# A minibinder against a Nif11 domain protein

A lone tryptophan sits on a helix of the target, a Nif11 domain-containing protein from Nostocales. The binding site runs from this ring across a hydrophobic patch of phenylalanine, cysteine and leucine to a loop rich in charged residues. All structures and binding effects described here are predicted by computation, and none has been measured at the bench.

Target sequence: MQRKFFISVEKKKELFHTELIKCGVNYQKAAQVAQILALEKPDELLTEKEIELTKEVCQEWLTHHKRLTSIFRDY

Starting binder, 73 residues: NEEEAEAEDALLGEEEQQRRFVRIVSVINANPRDPRVRASLPSVERRLRKAVRRFGSYSIQISLFLVRYIAAE

Backbone model:
């Protein structure tokens, strides 16, 4: 059985932040959303503005990856 | 049916499963009020939660976030 791990919150934040910036997300929005995603807080602990921001950023990410998926096609 | 979809997910490697979920979630995000899309949300959410446990990849976690919040709308 493979253990998936015990990555620190700060390392997870770095990974999310880097990928969001690569998709063209604004640097400061990407940092805030990366922290939200890395902390994995229950939805009840997020403010309405945090939820809206995270939805916006994740939709930008989705649009970027939809384009890449269409271009490269599965091999 | 859901059991078959989960069995097919289990056969896929991490990258292929990520790509399939991106496609599924793109349809959901583009048609959030379509009754067929709404009916699929519990199954898609369950499949994403299972995939998060297998791989933990950030793309699957982002996909799960989107599906959860679309389902709550």
């Amino acid at each position: 059985m493979q253990r998936k791990f015990f990555i620190s919150v700060e390392k997870k934040k770095e990974l999310f932040h880097t990928e969001l910036i690569k998709c063209g997300v604004n640097y400061q929005k990407a940092a805030q959303v990366a922290q939200i995603l890395a902390l994995e807080k229950p939805d009840e602990l997020l403010t309405e503005k945090e939820i809206e921001l995270t939805k916006e950023v994740c939709q930008e990410w989705l649009t970027h990856h939809k384009r890449l998926t269409s271009i490269f096609r599965d091999y | 049916n859901e059991e078959e979809a989960e069995a097919e997910d289990a056969l896929l490697g991490e990258e292929e499963q990520q790509r399939r979920f991106v496609r599924i979630v793109s349809v959901i995000n583009a048609n959030p009020r379509d009754p067929r899309v709404r009916a699929s949300l519990p199954s898609v959410e369950r499949r994403l939660r299972k995939a998060v446990r297998r791989f933990g990849s950030y793309s699957i976690q982002i996909s799960l976030f989107l599906v959860r919040y679309i389902a709550a709308e």

The binder meets the target mainly through helices 2 and 4. Helix 2 lies along target W61, L62, H65 and K66, while helix 4 covers target F16 and C58 and reaches D43 in the loop. Each mutant is made from, and compared with, the baseline, meaning the best design so far.

## The edge of helix 2 and the face of helix 4

The first mutant, E16D, shortens a helix 2 glutamate that has no lasting contact with the target. Predicted affinity is essentially unchanged, and the baseline keeps E16. The aspartate finds no steady partner either, which probably explains why length matters so little here.

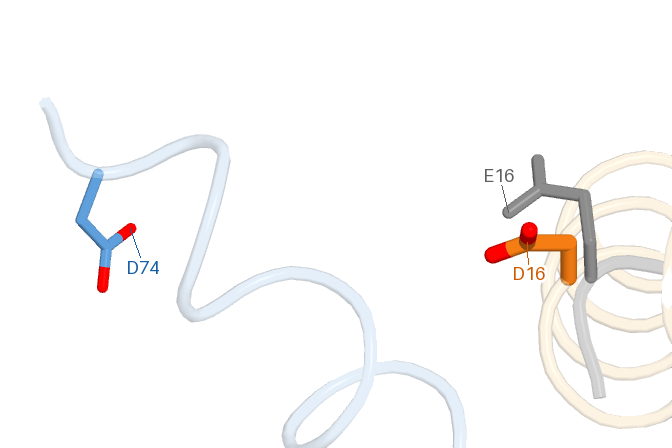
Binder change E16D near target D74, with the old side chain in gray, the new one in orange and the target in blue. Throughout, dashed lines are the polar contacts of just the one model drawn; some don't hold up in repeat predictions, and the text doesn't count them.

Q61Y puts an aromatic ring on helix 4, where the glutamine rests against target F16. The mutant comes out level in the prediction and is set aside. Tyrosine lies against the same phenylalanine, and binder R19 picks up target T69, but neither contact seems to add much.

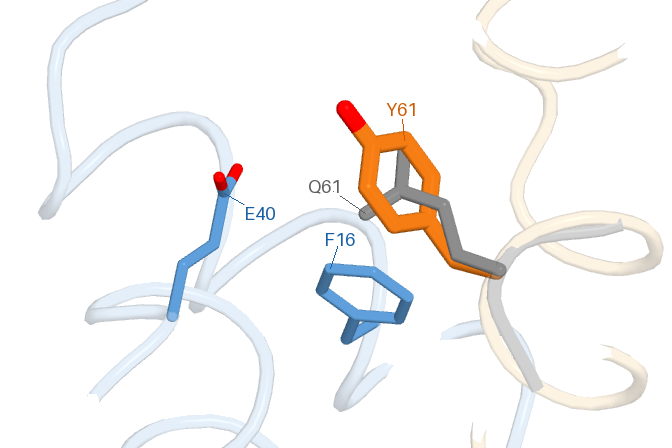
Q61Y with target F16 and E40.

L66R replaces a helix 4 leucine that sits against target C58 and L62. Predicted affinity is lower, so the leucine stays. The mutant cannot be placed reliably on the target, leaving no new contacts to inspect. A likely cause is the cost of burying a charge against a nonpolar surface.

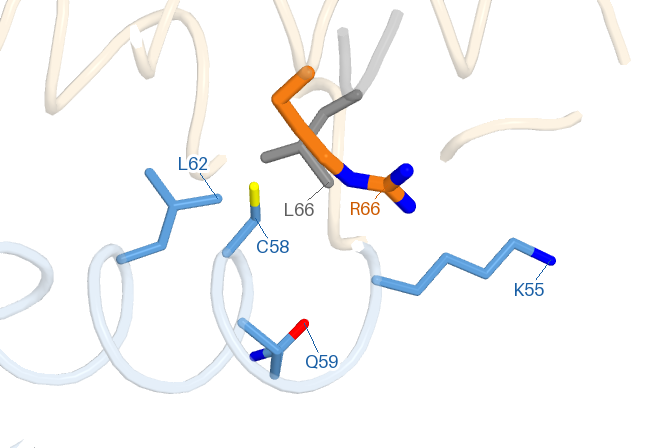
L66R with target K55, C58, Q59 and L62.

Next door, F65R replaces a phenylalanine that touches target L37 and T54. This mutant is expected to be a much stronger binder and becomes the baseline. Arginine keeps the L37 contact, donates a hydrogen bond to the backbone of target K41 and forms a salt bridge with target D43. Binder L66 also gains contact with target Q59, and binder Y69 with target T54. Position 65 lies where the hydrophobic patch meets the charged loop, so a long aliphatic stem with a polar tip plausibly suits both.

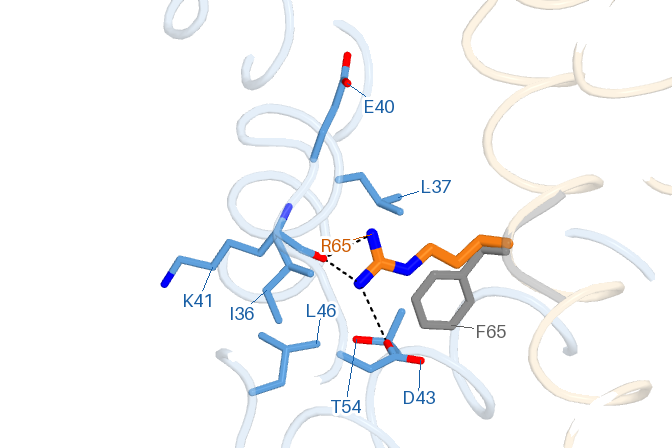
F65R with target L37, K41, D43 and T54.

## Along the target's tryptophan helix

N29T alters a helix 2 asparagine that hydrogen-bonds to target Q59 and leans on target L62. The change is predicted to weaken binding and is dropped. Threonine still reaches L62, but the hydrogen bond is gone, as is the salt bridge from binder E73 to target K55. Its hydroxyl probably sits too close to the backbone to stand in for the amide.

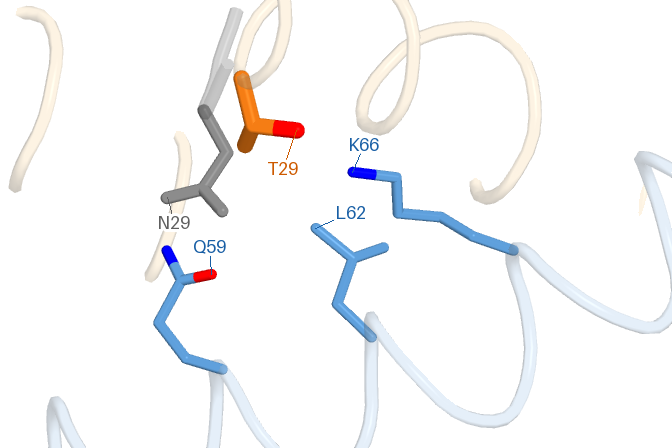
N29T with target Q59, L62 and K66.

R23K/S63K changes both helices at once. In the baseline, R23 on helix 2 only grazes target T69, and S63 on helix 4 hardly reaches target W61. The pair comes out far behind in the prediction, and neither change is kept. No dependable bound structure emerges. A lysine charge beside the tryptophan could be costly, but the effects of the two changes cannot be separated.

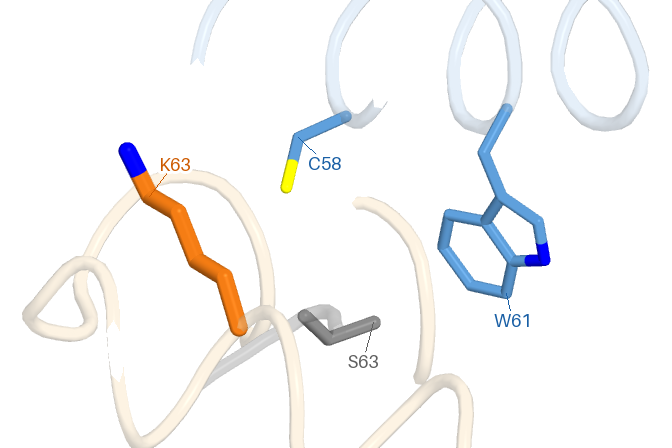
S63K with target C58 and W61.

R19K exchanges one positive residue for another on helix 2, where the arginine now rests on target T69. Predicted binding holds steady, and R19 remains. Lysine makes the same contact, suggesting that the guanidinium group has no special role here.

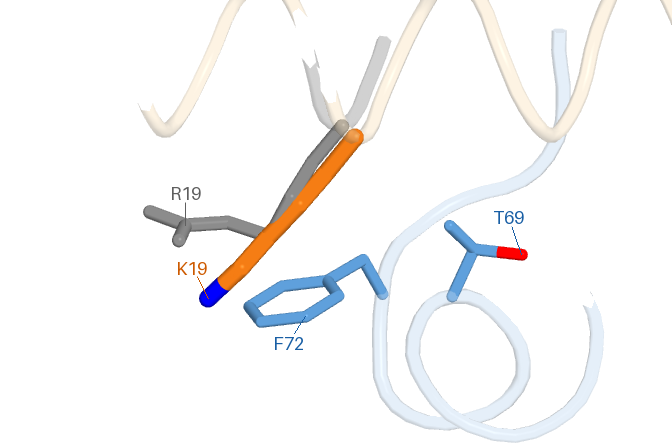
R19K with target T69 and F72.

## The two ends of the interface

Y69L replaces a tyrosine near the end of helix 4 that hydrogen-bonds to target D43 and lies against D43, I51, T54 and K55. Predicted affinity is much higher, and L69 joins R65 in the baseline. Leucine touches only target T54 and K55, so the contacts alone do not explain the gain. Perhaps a compact aliphatic group fits more easily, or leaves D43 freer to pair with binder R65.

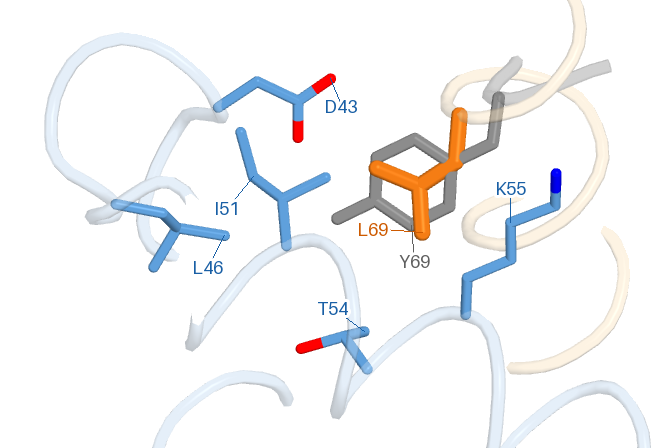
Y69L with target D43, I51, T54 and K55.

At the opposite end, R19N removes the charge from a residue that, in this baseline, just brushes target T69. The prediction hardly moves, and the change is not carried forward. Asparagine makes the same glancing contact. Taken with the lysine mutant, this suggests that neither length nor charge matters much at position 19.

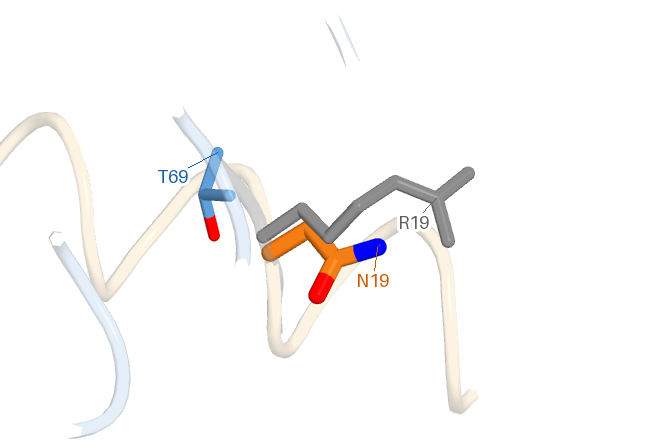
R19N with target T69.

## The aromatic patch and the acidic loop

Y58V/S63Q alters two helix 4 residues: the tyrosine lies on target L15 and F16, and the serine skims target W61. The mutant scores above the baseline in predicted binding, and both changes are carried forward. Valine keeps L15 and F16 and adds target E19, while glutamine is long enough to settle against W61. Better packing at either position could account for the gain, and neither change is tested alone.

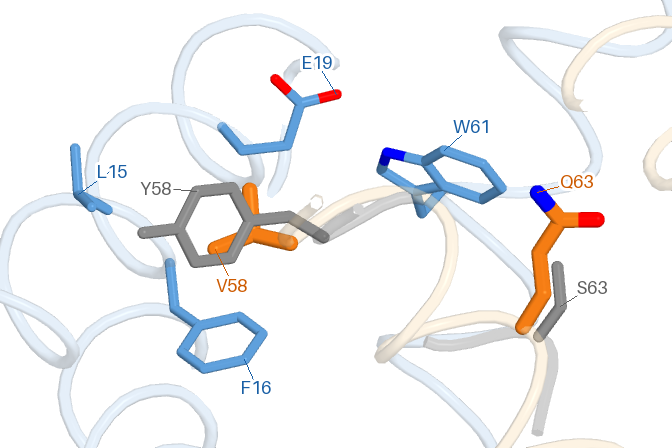
Y58V/S63Q with target L15, F16, E19 and W61.

A72K lengthens an alanine at the tip of helix 4 that makes only slight contact with target D43. Predicted affinity is about the same, so the alanine stays. The lysine does lie against D43 and forms salt bridges with it and with target E44. Ion pairs at the edge of an interface often repay little more than the cost of shedding water and ordering a flexible side chain, which may be the case here.

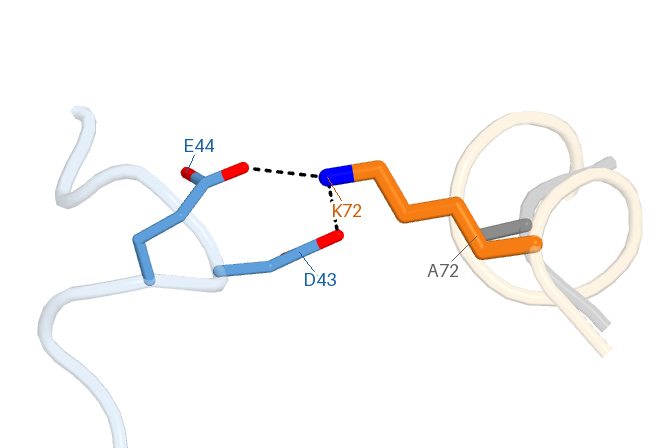
A72K with target D43 and E44.

Q63I/R65Q changes the glutamine on target W61 together with the arginine that engages target L37, the K41 backbone and D43. The mutant ties with the baseline in the prediction and is not adopted. Isoleucine stays on W61, while the new glutamine touches target L37 and C58 and hydrogen-bonds to D43.

The neighbors adjust too. Binder R68 forms a salt bridge with target D43, binder I62 reaches target L20, and binder V22 takes over from V25 against target L62. A neutral hydrogen-bond donor may therefore be enough at position 65, although these shifts or the isoleucine could be masking a loss.

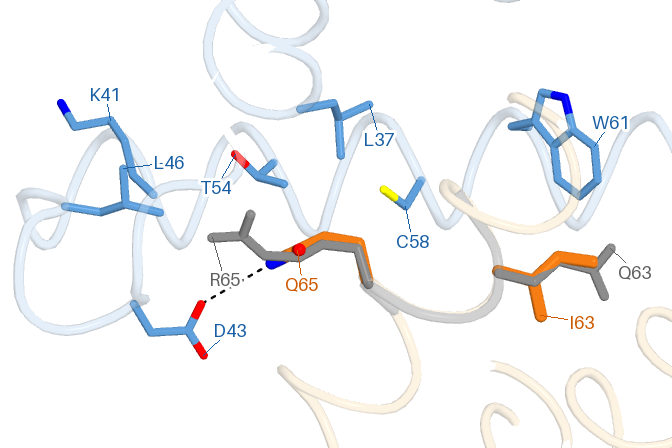
Q63I/R65Q with target L37, K41, D43, C58 and W61.

## Packing across helices 2 and 4

Q63M swaps the glutamine lying against target W61 for a nonpolar residue of similar length. No real difference in binding is predicted, and Q63 is retained. Methionine rests on the same ring, which suggests that this contact does not depend on the amide.

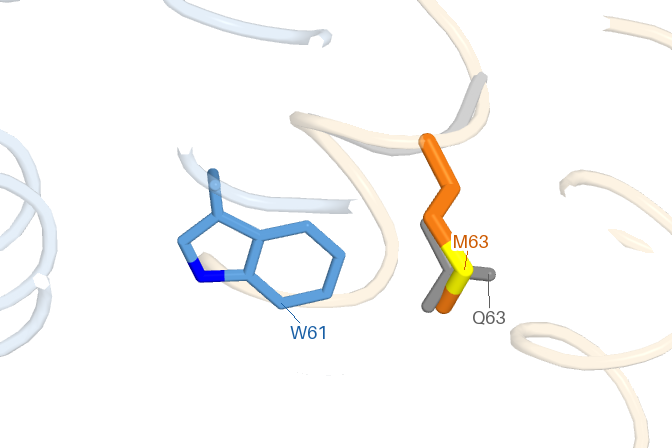
Q63M with target W61.

L69V trims the leucine that contacts target T54 and K55. The mutant is expected to bind about as well as the baseline, which keeps its leucine. Valine loses T54 but holds K55, and binder E73 now packs against that lysine too. Both aliphatic residues seem to serve, consistent with tyrosine having been an awkward fit.

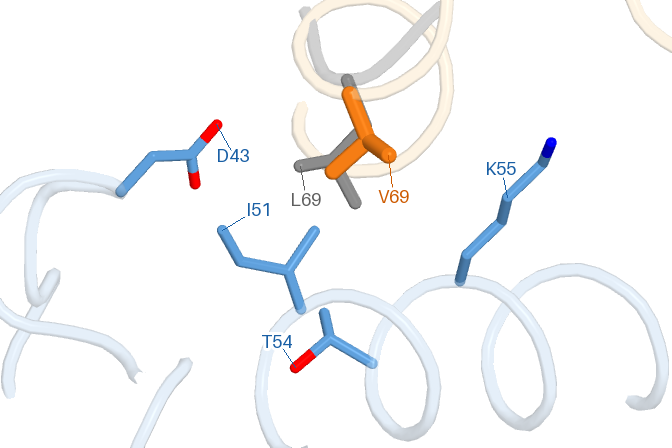
L69V with target D43, I51, T54 and K55.

V22I/Q63M enlarges the helix 2 valine that touches target W61 and H65, and again replaces the glutamine on W61. The pair comes out even in the prediction, leaving the baseline as it is. Isoleucine keeps H65 but trades W61 for target K66, while methionine sits on W61. Since Q63M alone is neutral, the extra carbon at position 22 probably is as well.

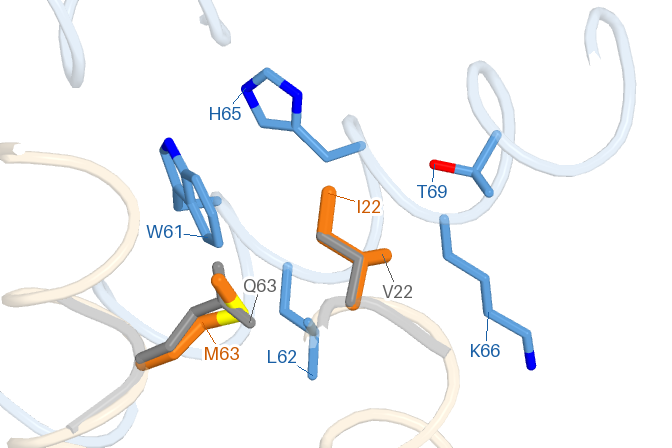
V22I/Q63M with target W61, H65 and K66.

R65W puts an indole in place of the arginine that spans target L37, the K41 backbone and D43. This mutant is expected to be a weaker binder, and R65 stays. Tryptophan lies against target L37 and L46 but gives up the arginine's polar bonds to the loop. Binder V22 also loses target W61 and H65, and a salt bridge from binder R68 to D43 apparently does not make up the difference. As with the original phenylalanine, a ring seems to satisfy only the hydrophobic side of this site.

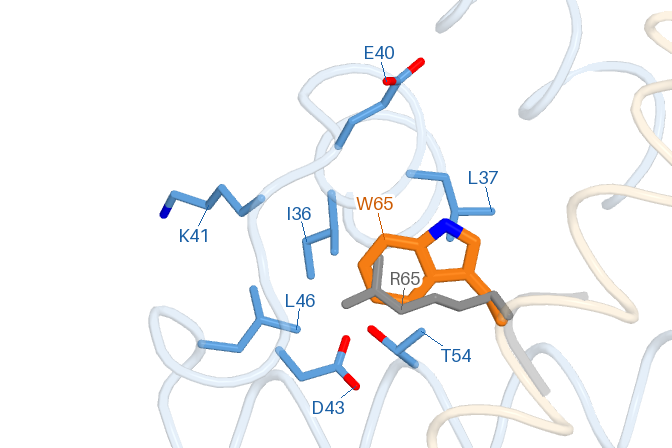
R65W with target L37, K41, D43 and L46.

## The whole interface

The best design in the series is Y58V/S63Q/F65R/Y69L. Its predicted affinity is far higher than that of the starting binder, and its interface is modelled with confidence.

Final sequence: NEEEAEAEDALLGEEEQQRRFVRIVSVINANPRDPRVRASLPSVERRLRKAVRRFGSVSIQIQLRLVRLIAAE

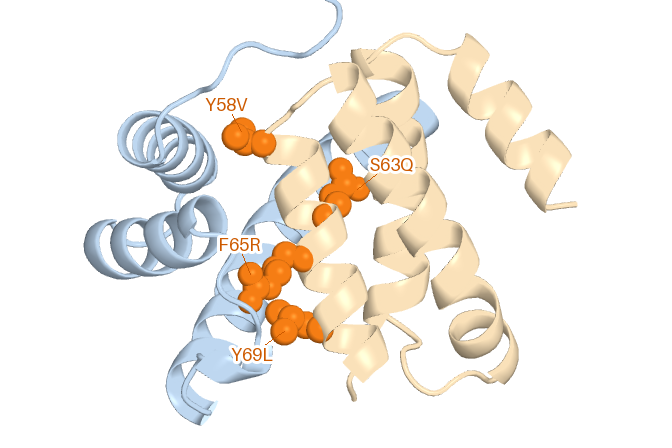
The final complex, with the target in pale blue, the binder in pale orange and the side chains that differ from the start as orange spheres.

The predictions favor a binder with a hydrophobic center on helix 4, where I62 covers target F16, C58 and W61, and L66 covers target C58, Q59 and L62. Beside it, position 65 does best with a long side chain that passes target L37 and offers a polar tip to D43, with arginine the best-supported choice. Position 69 favors leucine or valine. Valine at 58 and glutamine at 63 help as a pair, and methionine serves equally at 63.

On helix 2, V22, V25 and S26 pack along the target's tryptophan helix, and asparagine is preferred at 29, probably for its hydrogen bond to target Q59. Binder positions 16, 19, 61 and 72 are indifferent to the changes tried. The predictions argue against arginine at 66, aromatic rings at 65, tyrosine at 69, threonine at 29, and lysines at 23 and 63 together.